The surface this binder covers is a mostly helical face of a DUF222 domain-containing protein from Nocardia. Alanines, leucines and aromatic side chains make much of it nonpolar, with serines, threonines, glutamates and arginines among and around them. The binder is a 69-residue minibinder that lays two helices across this face.

Target sequence: MTESEPPRIEQFIVARLAEDEQDAARGRYVVALRTAVLSVLEYEGELTHLFGETPATERSRLEYIPTLRAIAEIWRDHPDYQPNWAGPDPRS

Starting binder: SREKLAKVLEETQRTFKSHSKTFQKSLDKAIKKGSEDEMADALFAFAKKIDVLTAEVRAKVEKILEEDN

The predicted pose of the binder on its target:
Amino acid sequence: MTESEPPRIEQFIVARLAEDEQDAARGRYVVALRTAVLSVLEYEGELTHLFGETPATERSRLEYIPTLRAIAEIWRDHPDYQPNWAGPDPRS
Amino acid sequence: SREKLAKVLEETQRTFKSHSKTFQKSLDKAIKKGSEDEMADALFAFAKKIDVLTAEVRAKVEKILEEDN
Repeated sequence: MTESEPPRIEQFIVARLAEDEQDAARGRYVVALRTAVLSVLEYEGELTHLFGETPATERSRLEYIPTLRAIAEIWRDHPDYQPNWAGPDPRS
Repeated sequence: SREKLAKVLEETQRTFKSHSKTFQKSLDKAIKKGSEDEMADALFAFAKKIDVLTAEVRAKVEKILEEDN
């Protein structure tokens, strides 16, 4: 049972991919996005499976966040995008 | 056994961070060019590296658990 929270960046990305699947004209790029996101999520899940929920594996989620932030920037103009996901100013 | 597993976890996390940094640079360059093909190339290359890493960590953990039960 999960308590209500602000949407996590993973949930935002998954929702955006579900919306983009309807645009088959983008083809290869959309497949690549889905493939990369699924690989990262499966990796995170496998670490939790193999090592359990420990301080070390929980800290590793923070190391995945920059990867997810880079992907999420593709949709930075989406109304559900949260400004606090932007990393250090990418325009510098 | 716990020390071996901790070392595997740390090595794996370090490798992931390295792959992610390379990916972030490649993706940023592709986005600035506006090249969806280069964006896809970066995404697929990263996915392959992460899939290999996932398989490698599973294999290492399984060997440790088999040996040290």

All structures and changes in binding described here come from calculation, not from experiment. Each step mutates the incumbent, the best design so far, and is compared with it. Mutated positions always belong to the binder, and the residues they contact belong to the target.

Step 1 changes R to P at position 2, at the start of the first helix, where the arginine has no lasting contact with the target. Predicted affinity is essentially unchanged, and the mutation is not kept. Proline also stays clear of the target, and it probably costs little because a helix tolerates it in the first turn.

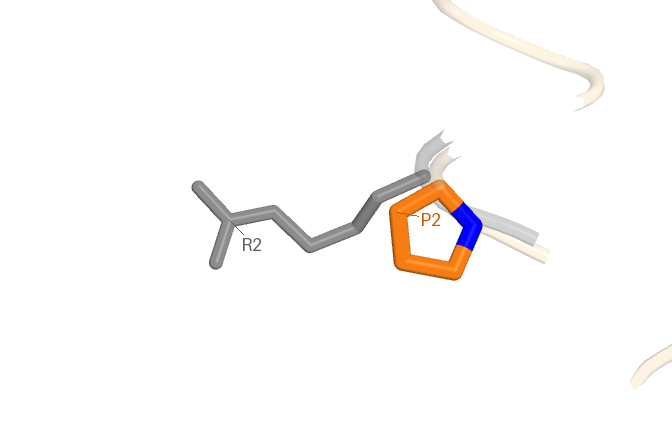
R to P at position 2, with the old side chain gray and the new one orange; target residues, blue in close-ups, are too distant to appear here. Each close-up shows one of several predicted models, with close polar atoms joined by dashes; the text goes by what most predictions agree on, which may be fewer bonds.

Step 2 changes L to F at position 43 in the second helix, where leucine sits among target Y29, A32, L33 and A36. The variant is predicted to bind about as well, so leucine stays. Phenylalanine keeps these neighbors and also reaches I74. The patch seems to accept a larger hydrophobic group without rewarding it.

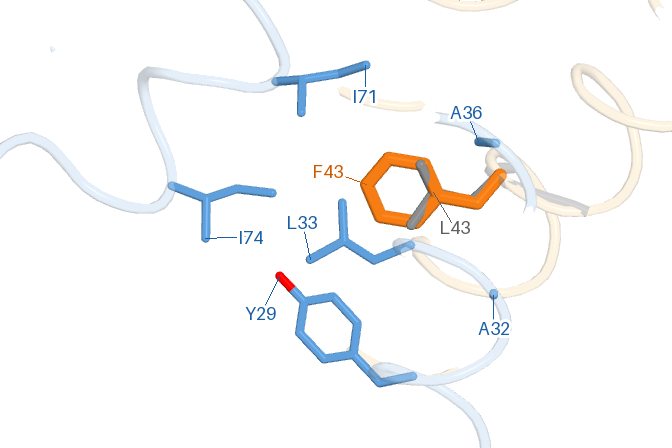
L to F at position 43, with target Y29, A32, L33, A36, I71 and I74.

Step 3 combines M to E at position 39, A to G at position 40 and L to E at position 43. The methionine rests on target Y29, the alanine on R28, and the leucine on Y29, A32, L33 and A36. Predicted affinity falls, and the set is dropped. Binder E39 has no stable partner, G40 only grazes target A32, and E43 lies against A32 and L33, hydrogen bonding to the latter's backbone. Binder S20 and F23 also lose target T67. Charge on a nonpolar patch and a helix-loosening glycine are both plausible causes, which this step cannot separate.

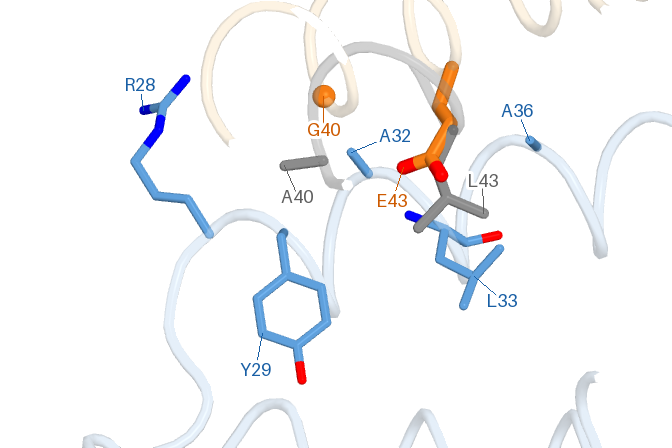
L to E at position 43 and A to G at position 40, with target R28, Y29, A32, L33 and A36.

Step 4 changes V to T at position 57, R to N at position 58 and V to L at position 61. Both valines touch target L50 and F51, the first also L47, and the arginine forms a salt bridge with E46. The calculation has no clear preference, and the incumbent stands. Threonine retains only F51, asparagine hydrogen bonds to E46, and leucine covers L50 and F51. This end of the helix may be permissive, or gains and losses may cancel.

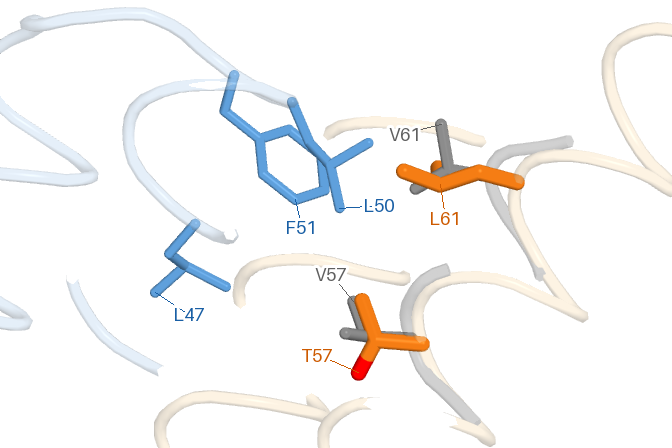
V to T at position 57 and V to L at position 61, with target L47, L50 and F51.

Step 5 changes D to Y at position 37, where aspartate holds target R28 through a salt bridge and a backbone hydrogen bond. Predicted binding stays level, and aspartate remains. Tyrosine preserves the backbone bond and lies against the arginine, which perhaps makes up for the lost charge pair.

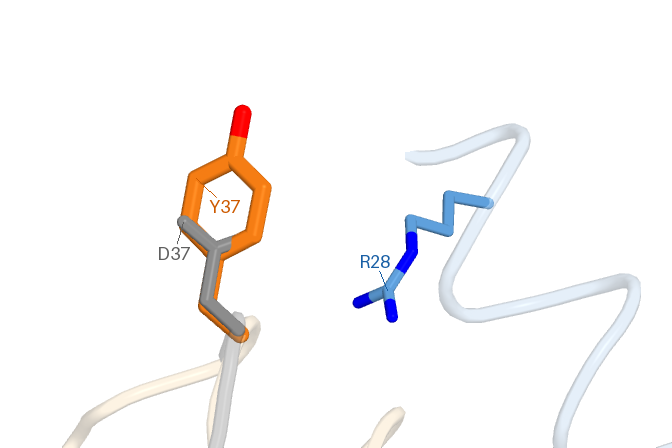
D to Y at position 37, with target R28.

Step 6 changes L to E at position 5, where leucine leans on target F51. The result is neither a better nor a poorer predicted binder and is set aside. Glutamate hardly reaches the ring, suggesting that this peripheral contact contributes little.

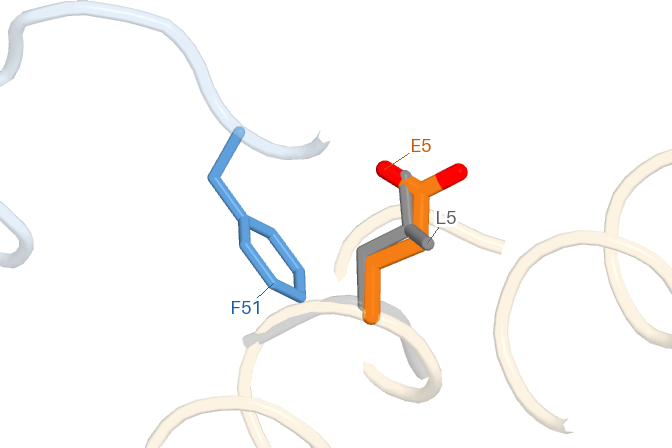
L to E at position 5, with target F51.

Step 7 changes I to T at position 50, which contacts target S39 and Y43. Predicted affinity holds steady, and isoleucine is retained. Threonine touches the same residues. Both carry hydroxyls, which may be why a smaller, more polar side chain is acceptable beside them.

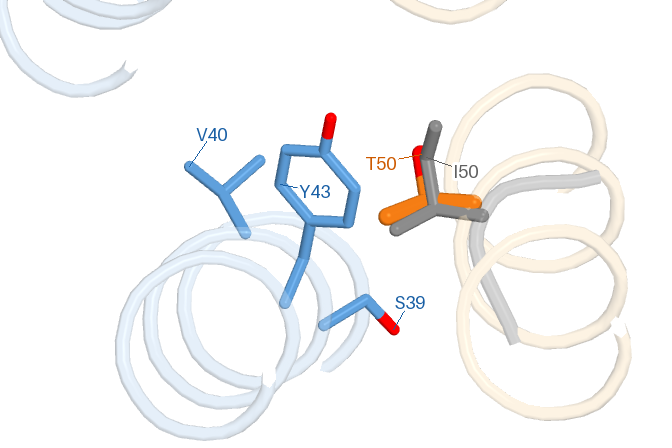
I to T at position 50, with target S39, V40 and Y43.

Step 8 changes Q to R at position 13, F to Y at position 16 and F to L at position 44. The glutamine touches target S60 and hydrogen bonds to the backbone of A56. Position 16 lies against Y43 and Y64, and position 44 against R28, V31, A32 and T35. The variant is predicted to bind better and becomes the incumbent.

Arginine trades the backbone bond for a salt bridge with target E63 while staying on S60. Tyrosine keeps its aromatic neighbors, meets E63 and hydrogen bonds to T67. Leucine covers just A32 and T35, and binder M39 picks up target I74. The new polar pairings are a likely source of the gain, but no mutation is tested alone.

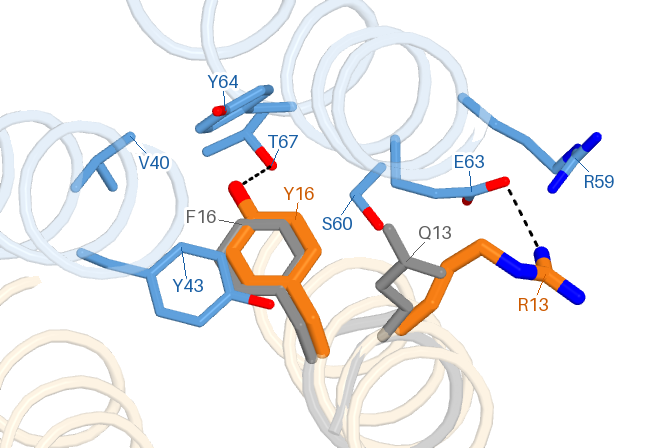
F to Y at position 16 and Q to R at position 13, with target Y43, S60, E63, Y64 and T67 among the residues drawn.

Step 9 changes A to Y at position 40, where the alanine methyl group meets target R28. The mutation is disfavored by the calculation and discarded. Tyrosine contacts R28 and A32, but binder D41 loses its salt bridge to target R28, and binder E36 comes off target Y29. The ring probably crowds a place where the helices approach closely.

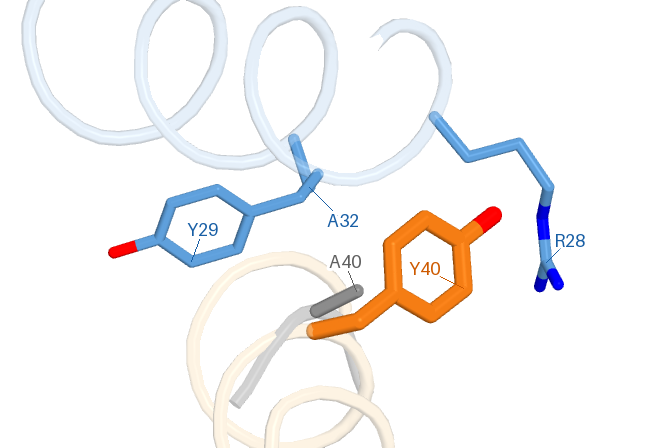
A to Y at position 40, with target R28, Y29 and A32.

Step 10 changes Y to W at position 16, where tyrosine touches target Y43, E63 and Y64 and hydrogen bonds to T67. This gives a poorer predicted binder, so tyrosine stays. Tryptophan spreads onto V40 and T67 and bonds to the backbone of E63 in place of the T67 hydrogen bond. Farther away, binder E36 loses a salt bridge with target R26. The larger ring may shift how the binder sits, despite its broader contact.

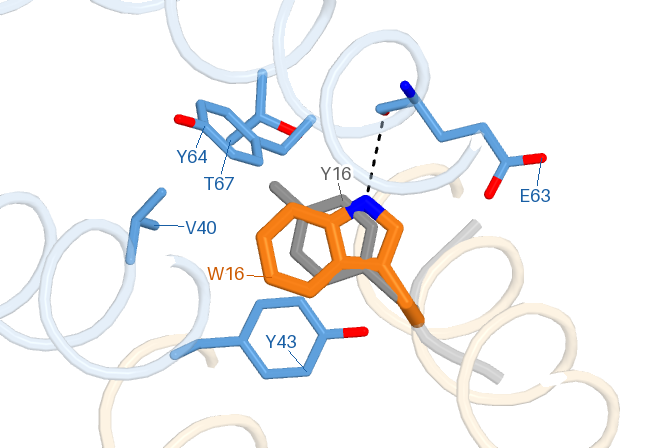
Y to W at position 16, with target V40, Y43, E63, Y64 and T67.

Step 11 changes L to P at position 5, again replacing the leucine beside target F51. Predicted affinity is about the same, and the incumbent carries on. Proline still touches F51, and binder V8 joins it there. Any distortion so near the start of the helix is presumably easy to absorb.

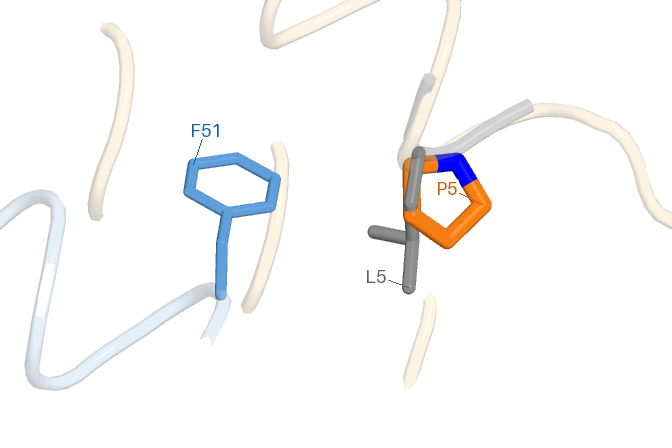
L to P at position 5, with target F51.

Step 12 changes Q to L at position 24, where glutamine lies against target P66. The design is predicted to bind worse and is not kept. Leucine makes only glancing contact with P66, T67 and A70. Its branched shape may fit this spot less well, leaving a hydrophobic group poorly buried.

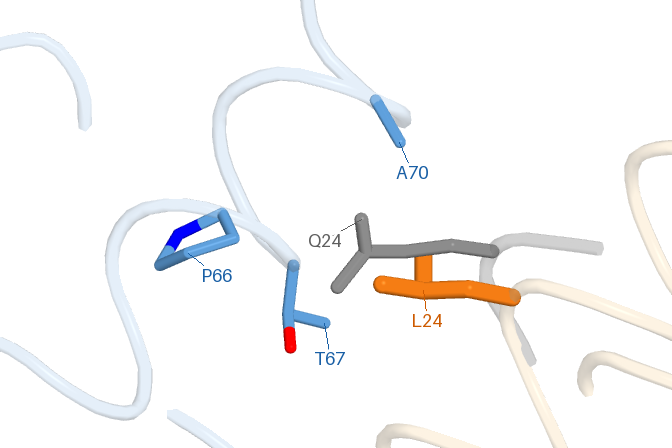
Q to L at position 24, with target P66, T67 and A70.

Step 13 changes D to R at position 28, late in the first helix, where aspartate has no persistent target contact. Predicted affinity rises, and the mutation is carried forward. The new arginine reaches target A70 and forms a salt bridge with E73. Nearby, binder Q24 gains target A70, and binder I31 gains target E73 and I74. Replacing a negative charge with a long, positive side chain near a glutamate likely draws this end of the helix onto the target.

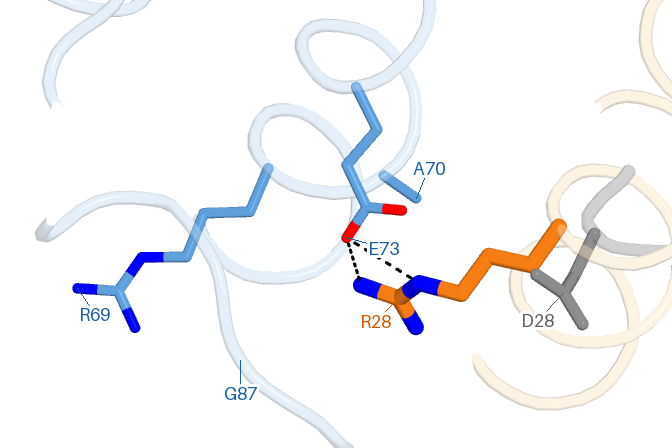
D to R at binder position 28, with target R69, A70, E73 and G87.

Step 14 changes T to I at position 54, where threonine touches target E46. The calculation rates the two about equally, and threonine stays. Isoleucine spans E42, Y43 and E46, but binder I50 loses target Y43 and binder L44 loses target T35. Contact appears to be redistributed with no net benefit.

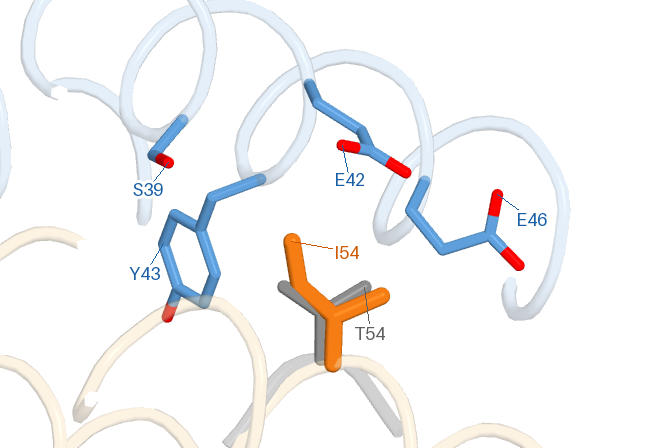
T to I at position 54, with target S39, E42, Y43 and E46.

Step 15 changes L to E at position 9, Y to N at position 16 and D to A at position 37. The leucine contacts target L47, F51, A56 and S60. The tyrosine meets Y43, E63 and Y64 and bonds to T67, while the aspartate at this point only brushes target R28. Predicted binding is little changed, and the set is left behind. Glutamate keeps only F51, asparagine keeps only Y43, and alanine stays at the fringe of target R28. The contacts do not explain why these losses cost so little.

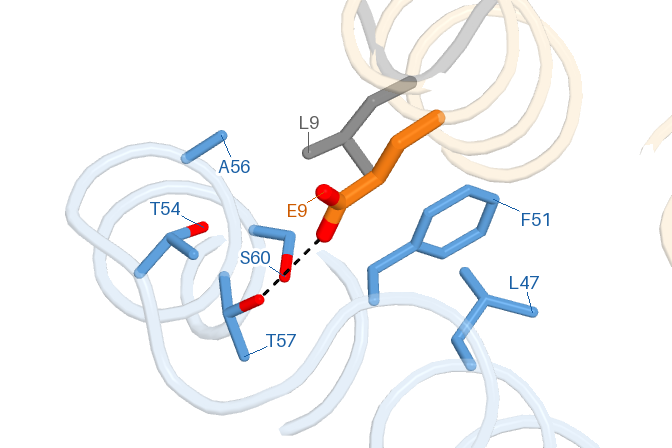
L to E at position 9, with target L47, F51, T54, A56, T57 and S60.

Step 16 changes E to D at position 36, where glutamate forms a salt bridge with target R26 and rests on Y29. The mutation is favored by the calculation and enters the incumbent. Aspartate keeps both interactions, while binder D37 regains its backbone hydrogen bond to target R28 and binder M39 leaves target I74. The shorter side chain may seat the start of the second helix more snugly against the target's arginines.

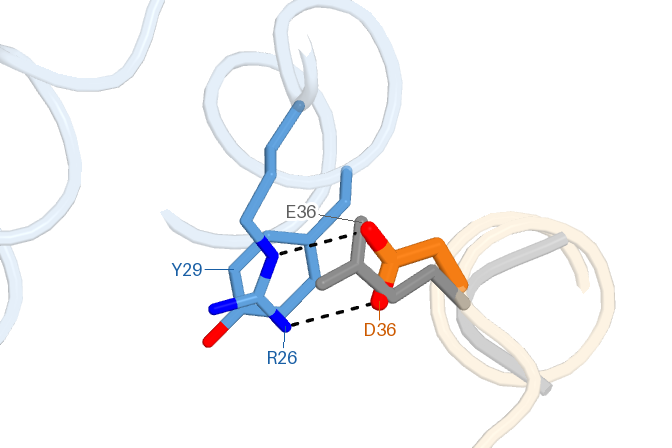
E to D at position 36, with target R26 and Y29.

Step 17 changes L to K at position 5, L to F at position 44 and V to A at position 57. Position 5 touches target F51, position 44 touches A32 and T35, and position 57 touches L50 and F51. Predicted affinity shows no clear shift, and the incumbent is retained. Lysine stays on F51 and hydrogen bonds to the backbone of L50, phenylalanine covers target R28, V31 and A32, and alanine scarcely reaches L50. New contacts from binder V8 and L9 may offset what the valine provided.

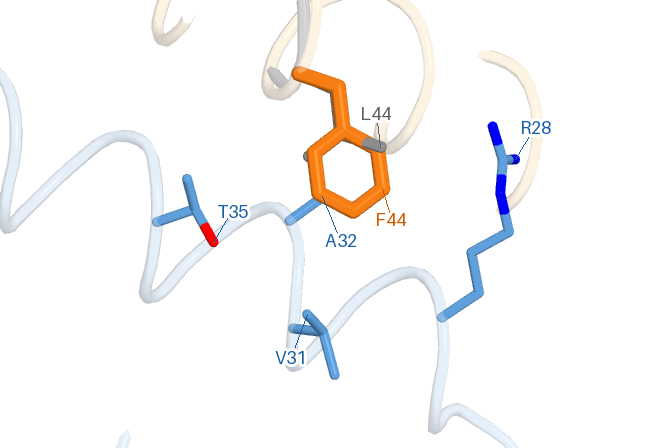
L to F at position 44, with target R28, V31, A32 and T35.

The best design overall is the one from step 16. It carries Q to R at position 13, F to Y at position 16, D to R at position 28, E to D at position 36 and F to L at position 44. It is predicted to bind far better than the start, and its interface is modelled with confidence.

Final binder: SREKLAKVLEETRRTYKSHSKTFQKSLRKAIKKGSDDEMADALLAFAKKIDVLTAEVRAKVEKILEEDN

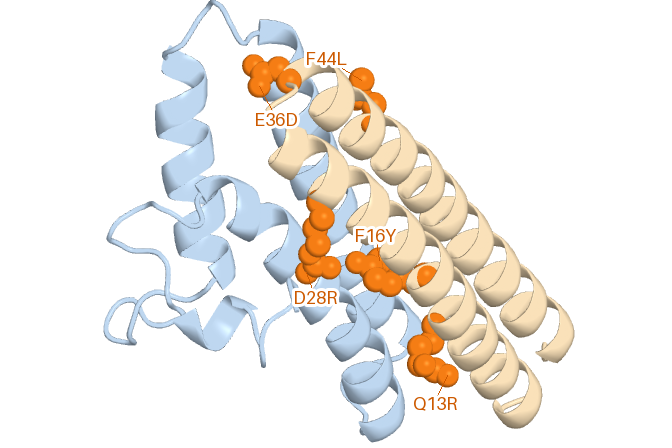
The final complex, with the target pale blue, the binder pale orange and the side chains that differ from the start as orange spheres.

Against this target, the predictions favor a hydrophobic core bordered by complementary charges. The clearest evidence, from single mutations, supports an arginine at binder position 28 facing target E73 and a short acid at position 36 facing target R26. Arginine at 13, near target E63, and tyrosine at 16, near target Y43, Y64 and T67, are favored as a group with leucine at 44. However, asparagine at 16 and phenylalanine at 44 each pass in other combinations.

In the core, position 43 suits leucine or phenylalanine against target Y29, A32, L33 and A36. Binder F23, L27, F46, A47 and L53 also line the modelled interface, though no step tests them. Positions 2, 5, 37, 50 and 54 tolerate the substitutions tried, as do 9, 57, 58 and 61 within combined mutations. The predictions favor keeping alanine at 40 and glutamine at 24, and avoiding a bulky ring at 40, tryptophan at 16, leucine at 24, and glutamates at 39 and 43 together with glycine at 40.